# Mutating a minibinder against a Bacteroidota nitrous oxide reductase

The binder covered a surface made of loops on nitrous oxide reductase from Bacteroidota, where exposed backbone lay among nonpolar and charged side chains. All structures and binding outcomes here were computed, and none was tested experimentally.

Target sequence: MKKLKTLKQLFIFSVAAFLLSCQAEPEKINFGEDHCDFCKMSIVDPKFGAELVSDKGRVFKFDAVECMIPFMNENKETNFEYVLVIAFDQPEELVAVDQLTFAHSESYKSPMGANIAAFRDKDKVVDNAHLMDWDKLKQKRMQKH

Starting binder, 92 residues: QKELKEKKIKVLKEINYIIKSYYESRKKNGENPKKVMEKVPELSEKFGALIKEAKNEKDLKVKLKEVMKELLELGAGDDPELKKKMKEIISN

A model of the two together, with the target as the first chain:
């Protein structure tokens, strides 16, 4: 009887650990296979990309920040637990928007032509680019729509 | 399979560029932006799916030719250099 209770406790802990690992979390972008949830273009440029994860665990992927922002504006009642953008200076890596500097320059040929790139290290931004943090970028892009 | 995926990515980059160029050209010519914008998701989804279905490099080349023909018929390739490249893809 004591051995059987111990086996039930081990099984319960195993199930609980398994359920905890099923929590929604950010997904890597699968370049060439994933598509933008706003414009439906295939996500193919590892220097650009964006991702939203809702508080209900739904993942939305975008080819660039310029598609993510209007998607957020159409989904204002959704709570997004993760708001992530690929760092131009660290390709393929999704980074929380509060850790990024956004730069506008015609040099950053972005997927839909807004020409905004996100940087972890602002010292890598091209000369004379217009720099913004996330809040300013979001406000500016939402006001134009 | 890694080589095929990389070739698909390269092809998809080209298709995305042509669709974007087509969209921007129609906007500059005064077409209704809402109607033009509705066409972009339709073409992107259709051609993206076609390329992703390619089983090998030979099949990818056939599918790419089909995409380029349809894009030319829609009036994509306003840029003469881009149009020449699209026609070369179809002919090879």
């Amino acid at each position: 009887m004591k051995k059987l209770k111990t086996l039930k406790q081990l099984f319960i802990f195993s199930v609980a650990a398994f359920l905890l690992s099923c929590q929604a979390e950010p997904e890597k972008i699968n370049f060439g296979e994933d598509h933008c949830d706003f414009c439906k273009m295939s996500i193919v440029d590892p220097k650009f990309g964006a991702e939203l994860v809702s508080d209900k665990g739904r993942v939305f992927k975008f080819d660039a920040v310029e598609c993510m922002i209007p998607f957020m504006n159409e989904n204002k009642e959704t709570n997004f637990e993760y708001v992530l953008v690929i760092a131009f200076d660290q390709p393929e890596e999704l980074v929380a928007v509060d850790q990024l500097t956004f730069a506008h320059s015609e040099s950053y040929k972005s997927p839909m032509g807004a020409n905004i790139a996100a940087f972890r290290d602002k010292d890598k931004v091209v000369d004379n680019a217009h720099l913004m943090d996330w809040d300013k970028l979001k406000q500016k892009r939402m006001q134009k729509h | 399979q890694k080589e095929l995926k990389e070739k698909k990515i390269k092809v998809l980059k080209e298709i995305n560029y042509i669709i974007k160029s087509y969209y921007e050209s129609r906007k500059k010519n005064g077409e209704n932006p809402k109607k033009v914008m509705e066409k972009v998701p339709e073409l992107s989804e259709k051609f993206g799916a076609l390329i992703k279905e390619a089983k090998n490099e030979k099949d990818l080349k056939v599918k790419l030719k089909e995409v380029m023909k349809e894009l030319l018929e829609l009036g994509a390739g306003d840029d003469p250099e881009l149009k020449k490249k699209m026609k070369e893809i179809i002919s090879n």

On the binder's first helix, K5 hydrogen-bonded to target N30, while I9, L12 and K13 lay across target F31, G32, S42 and V44. Binder N16 and I19 rested on target M41, and N16 also bonded to the target's S42 backbone. On the second helix, P41 and S44 covered target C39, K40 and M41, and K52 hydrogen-bonded to target S42 and the E33 backbone. Each trial mutated the best design so far and was compared with it.

## Trial 1: E45->P

The E45->P mutation compromised predicted affinity. Binder E45, in the second helix, had grazed target K40, and proline only grazed K40 and H35. The binder gained contacts with target P111 and the K40 backbone but lost others with N30, G32 and C39. Proline lacks an amide hydrogen and may have distorted the helix. It was discarded.

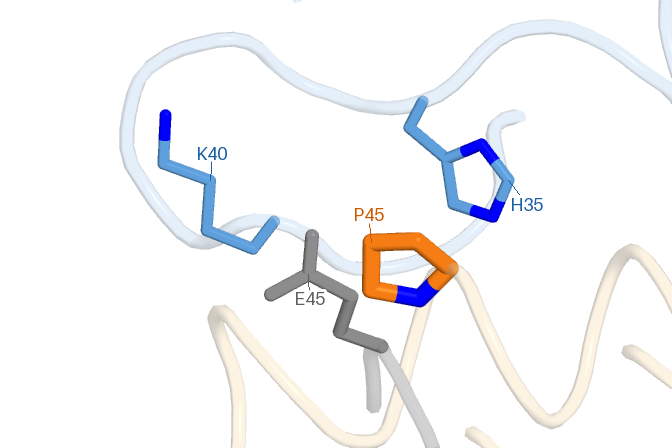
E45->P near target H35 and K40, with the old side chain in gray, the new one in orange and target residues in blue. Dashes in these pictures mark polar contacts in a single prediction; some don't hold up in repeat predictions, and the text doesn't count them.

## Trial 2: N16->Q/K20->R/K52->E

The computed effect of N16->Q/K20->R/K52->E on binding was strongly negative. The variant could not be placed reliably on the target, so its contacts were unknown. It replaced two hydrogen-bonding residues, N16 and K52, along with K20, which had lightly brushed target M41 and the S110–G113 loop. No single mutation could be blamed, and none was kept.

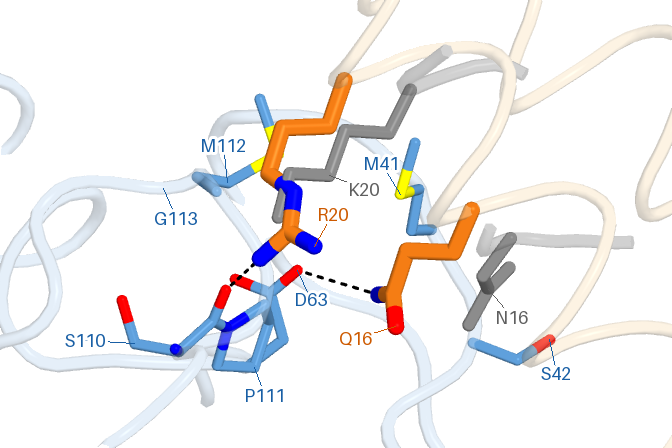
N16->Q and K20->R with target M41, S42, D63 and S110–G113.

## Trial 3: G48->Y

G48->Y gave poorer predicted binding. Binder G48, in the second helix, had only skimmed target S42. Tyrosine leaned against target H35, and binder V40 reached target M41, but binder L12 lost target G32 and S42, and the bond to N30 disappeared. The large ring may have pushed the first helix out of position. Glycine was retained.

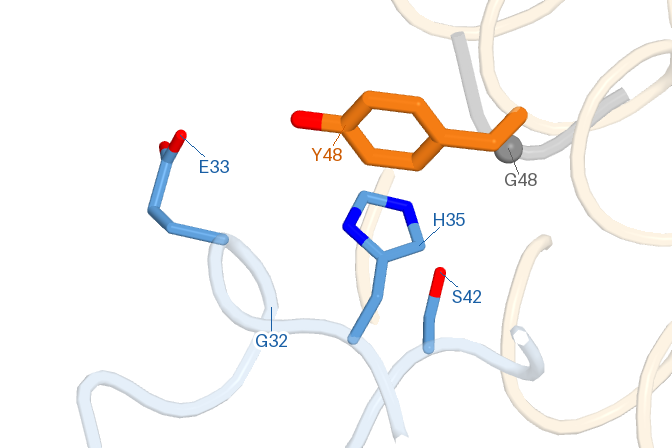
G48->Y with target G32, E33, H35 and S42.

## Trial 4: E24->W

Introduced into this binder, E24->W was a predicted improvement. E24, in the first helix, had made no lasting contact. Tryptophan hydrogen-bonded to the backbone of target M112 and lay against G113, a suitable pairing because glycine leaves its backbone accessible to a flat ring. Binder Y23 also gained target M112, and binder M37 gained target F38. These additions apparently outweighed the lost K5 bond to target N30 and L12 contact with target G32. The variant became the best design so far.

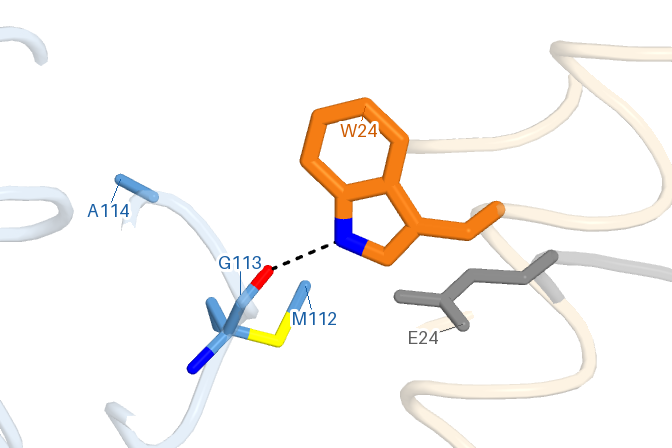
E24->W with target M112, G113 and A114.

## Trial 5: E31->L

With E31->L, the binder was predicted to bind much less strongly. Neither residue at this binder loop position held a contact with the target, so local contacts did not explain the drop. Binder Y23 and W24 lost their interactions with target M112, and I9 lost target V44, although the N30 and G32 contacts returned. An indirect shift in the binder's placement was possible. The mutation was dropped.

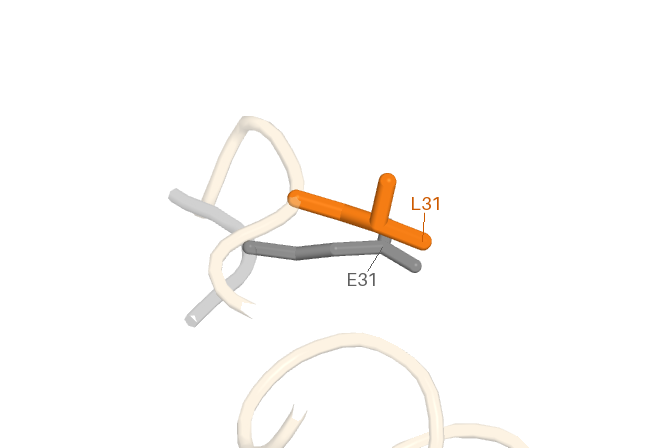
E31->L, with no target residue close enough to draw.

## Trial 6: K52->E

The K52->E variant and the best design so far were predicted to bind about equally. Lysine had hydrogen-bonded to target S42 and the E33 backbone. Glutamate bonded to target S42 and H35, while binder K5 formed a salt bridge with target E33. This polar patch seemed to accommodate either charge, suggesting that K52->E alone did not account for trial 2. Lysine stayed.

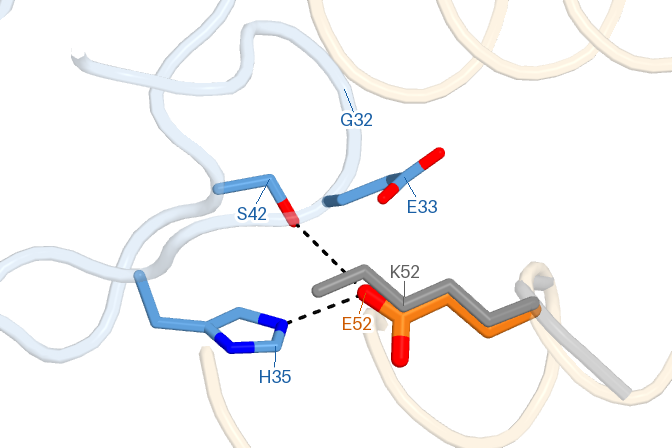
K52->E with target G32, E33, H35 and S42.

## Trial 7: K20->P

The K20->P mutation severely compromised predicted affinity. Lysine had rested against target M112, and proline touched both M112 and M41. However, binder I19 lost target M41, Y23 lost target M112, and W24 lost its backbone hydrogen bond. Proline probably bent the first helix and displaced these neighbours. It was not adopted.

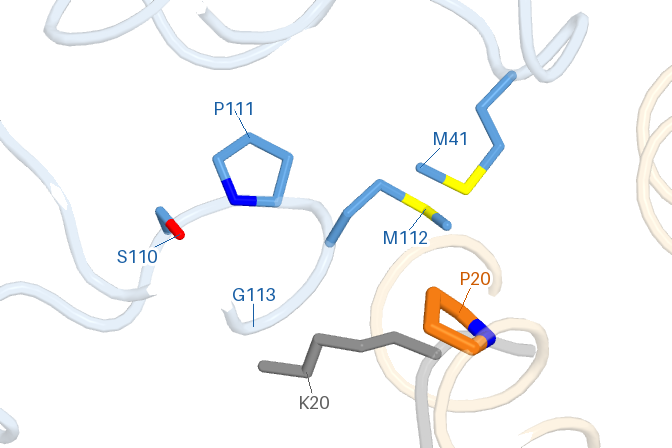
K20->P with target M41 and S110–G113.

## Trial 8: K7->A/P41->R/G48->S

The computed effect of K7->A/P41->R/G48->S on binding was positive. Binder position 7 stayed clear of the target. In the second helix, R41 preserved proline's contacts with target C39 and K40 and added a hydrogen bond to the F38 backbone. Binder S48 bonded to target H35, perhaps fitting where tyrosine had been too bulky. Binder M37 lost target M112, and K52 lost its bond to target S42. The new hydrogen bonds were a plausible source of the gain, but no mutation was isolated. All three were carried forward in the new best design so far.

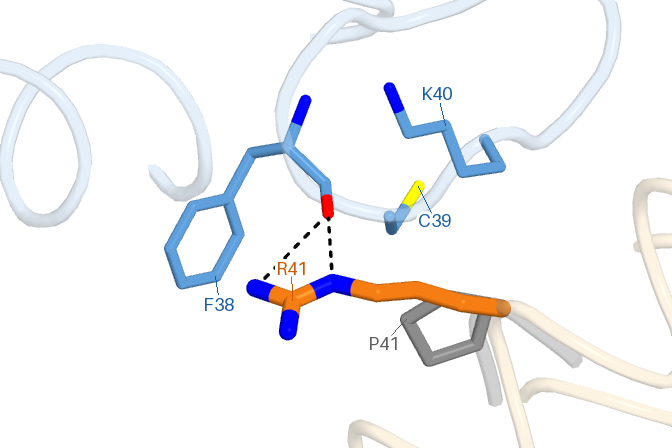
P41->R with target F38, C39 and K40.

## Trial 9: S44->A

S44->A left predicted binding essentially unaffected. Alanine sat against target K40 and M41 as serine had, although binder I19 lost its contact with M41. The hydroxyl at this second-helix position therefore appeared dispensable. With no gain, serine was kept.

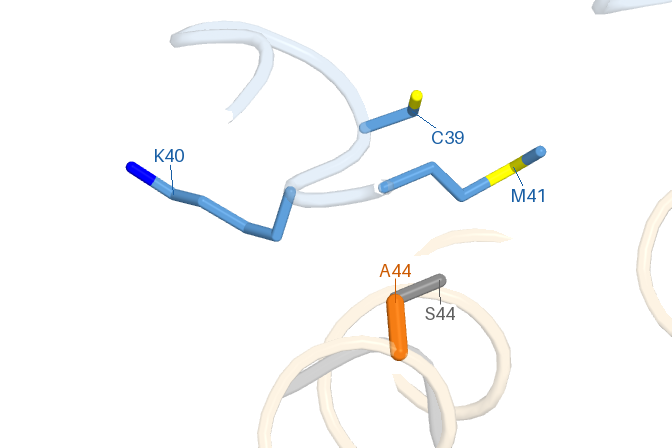
S44->A with target C39, K40 and M41.

## Trial 10: K13->R/S44->A/A49->G

Introduced together, K13->R/S44->A/A49->G were a neutral change for predicted binding. In the first helix, R13 kept lysine's contact with target V44 and added a bond to its backbone. Binder A44 still met target K40 and M41, and position 49 remained off the interface. Binder K20 exchanged its contact with target P111 for a bond to the S110 backbone, and I19 again lost target M41. Gains and losses may have cancelled, and the set was not kept.

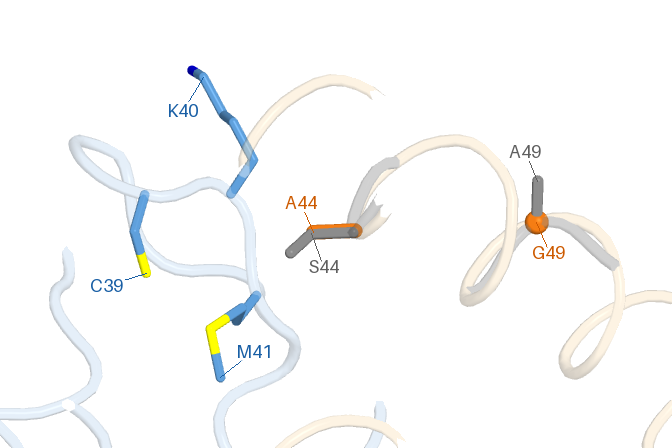
S44->A and A49->G with target C39, K40 and M41.

## Trial 11: K13->R

With K13->R alone, the binder was predicted to bind about as strongly as before. Arginine again lay against target V44 and bonded to its backbone. The extra bond brought no evident benefit, possibly because it competed with water or restrained a flexible side chain. Lysine remained.

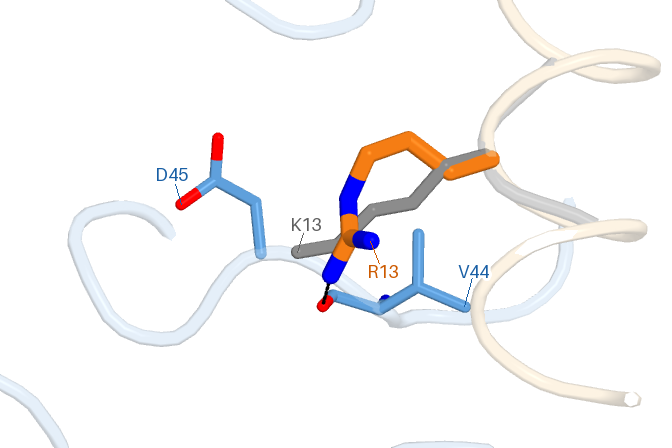
K13->R with target V44 and D45.

## Trial 12: K13->R/A49->G/G77->A

The K13->R/A49->G/G77->A variant matched the best design so far in predicted binding. Binder R13 repeated its interactions with target V44. Position 49 in the second helix and position 77 in a binder loop had no persistent target contact before or after, consistent with the unchanged outcome. None was carried forward.

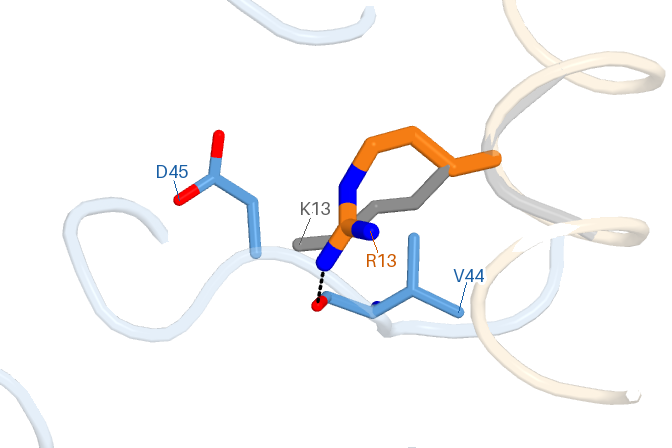
K13->R with target V44 and D45.

## Trial 13: K35->E

The K35->E mutation spared predicted affinity. Neither side chain at this position in the binder's second helix engaged the target, so the charge reversal probably had little to act on. It was not retained.

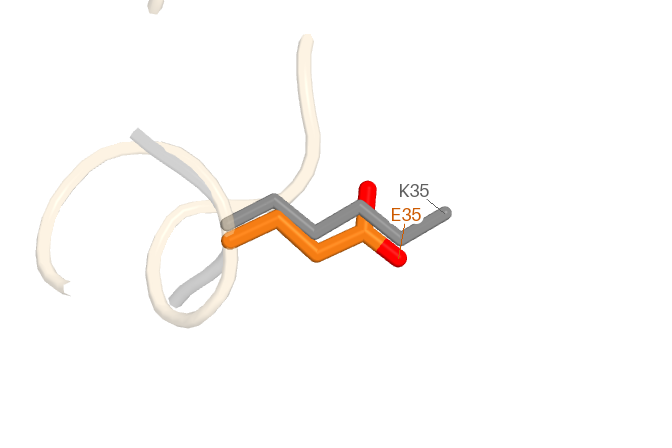
K35->E, with no target residue within drawing range.

## Trial 14: W24->N/S44->A/E45->I

The computed effect of W24->N/S44->A/E45->I on binding was neutral. Asparagine gave up tryptophan's contact with target G113 but preserved the bond to the M112 backbone. Binder A44 and I45 maintained the existing contacts with target K40, and A44 also kept target M41. Elsewhere, the binder gained contacts with target S110 and M41, while I9 lost target V44. The backbone bond may thus have mattered more than the ring, although the accompanying mutations could have compensated. The design was left unchanged.

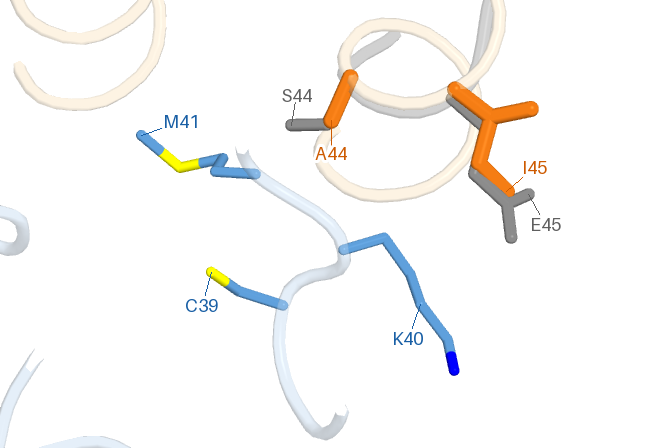
S44->A and E45->I with target C39, K40 and M41.

## Trial 15: K46->V

K46->V left predicted binding about the same. This second-helix position made no sustained target contact as lysine or valine. Binder K13 picked up a contact with target D45 without apparent benefit, and the mutation was set aside.

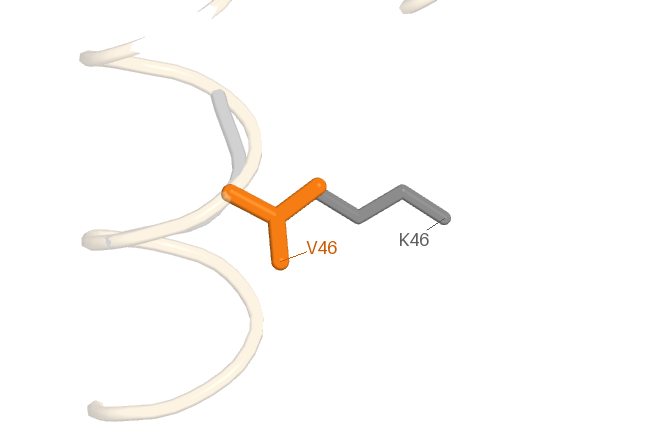
K46->V, with no target residue near enough to show.

## Trial 16: K87->R

Introduced into this binder, K87->R was neutral for predicted binding. It preserved the charge at a position in the fourth helix that engaged the target in neither form. Lysine was kept.

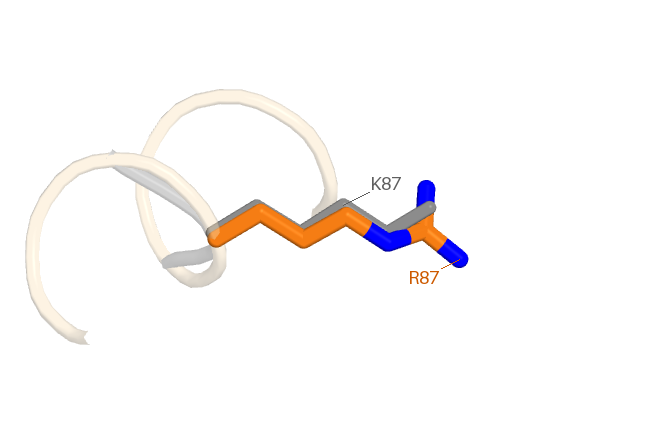
K87->R, with no target residue close enough to draw.

## Trial 17: W24->S/S44->M/K52->E

With W24->S/S44->M/K52->E, the binder was predicted to bind far less strongly. Binder S24 lost both the bond to target M112 and the contact with G113, while M44 still touched target K40 and M41. Binder E52 traded lysine's salt bridge with target E33 for a bond to H35, and K5 took over the bridge. Because K52->E had been neutral in an earlier design, the detachment of position 24 or crowding by methionine seemed likelier causes, but neither was isolated. The variant was discarded.

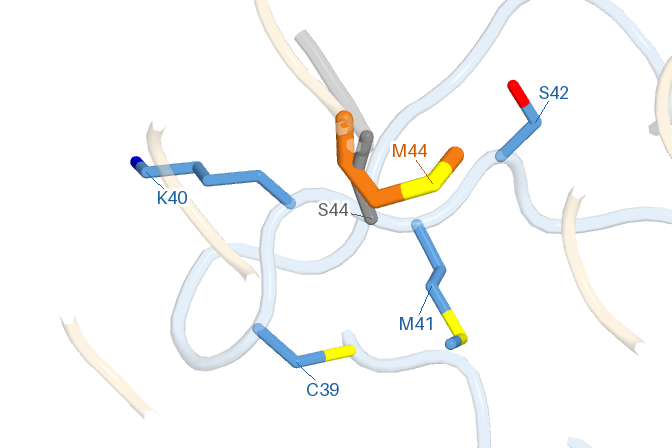
S44->M with target C39, K40, M41 and S42.

## Trial 18: K20->F

The K20->F variant was predicted to bind more weakly than the best design so far. Lysine had stretched along target P111, M112 and G113, whereas phenylalanine reached only M112 and G113. Binder W24 also lost target G113, and a new contact between binder K52 and target E33 did not compensate. The rigid ring probably followed this loop less well than a flexible chain. It was not kept.

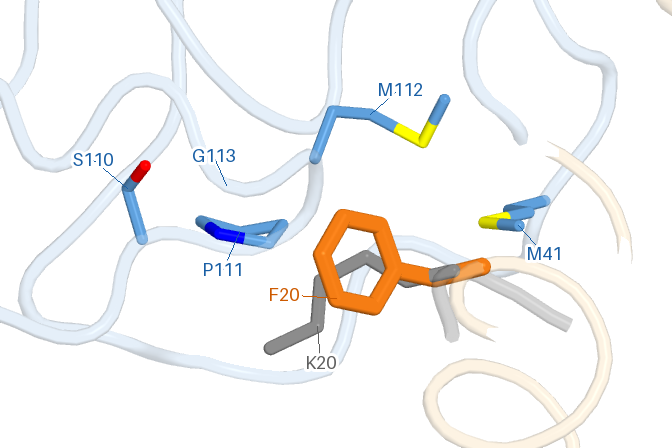
K20->F with target M41 and S110–G113.

## The final design

The best design overall came from trial 8 and carried K7->A/E24->W/P41->R/G48->S. Its predicted binding was far better than that of the starting binder, and its interface was modelled with confidence.

Final sequence: QKELKEAKIKVLKEINYIIKSYYWSRKKNGENPKKVMEKVRELSEKFSALIKEAKNEKDLKVKLKEVMKELLELGAGDDPELKKKMKEIISN

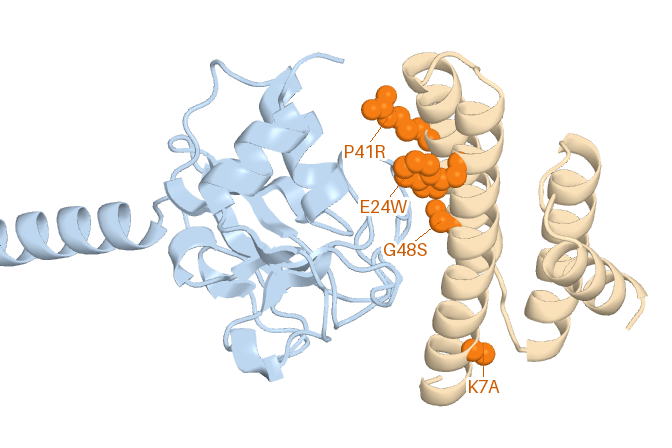
The final complex, with the target in pale blue, the binder in pale orange and side chains that differ from the start as orange spheres.

## What the predictions favored at this target

The predictions favored a first helix that spanned both the target's G32–V44 stretch and its P111–G113 loop. Binder I9, L12, K13 and I19 supplied aliphatic surface against target G32, S42, V44 and M41, with N16 bonding to the target's S42 backbone. Of these positions, only 13 was varied alone, and it accepted lysine or arginine. At the P111–G113 loop, the favored arrangement was a flexible lysine at binder position 20, tyrosine at 23, and a side chain at 24 able to bond to the target's M112 backbone. Tryptophan there gave the only gain traced to a single mutation, and asparagine was tolerated in combination.

On the second helix, the favored design placed M37 against target F38 and C39, arginine at 41 beside the target's F38 backbone, and a small polar serine at 48 beside target H35, though the last two were only tested together. Binder position 44 accepted serine or alanine against target K40 and M41, and position 52 accepted lysine or glutamate near target E33 and H35.

The predictions disfavored proline at binder positions 20 and 45, phenylalanine at 20, tyrosine at 48 and leucine at loop position 31. Other mutations away from the interface offered no evident benefit. Added contacts did not by themselves improve predicted binding, and every variant seen to lose the hydrogen bond to the target's M112 backbone fared far worse.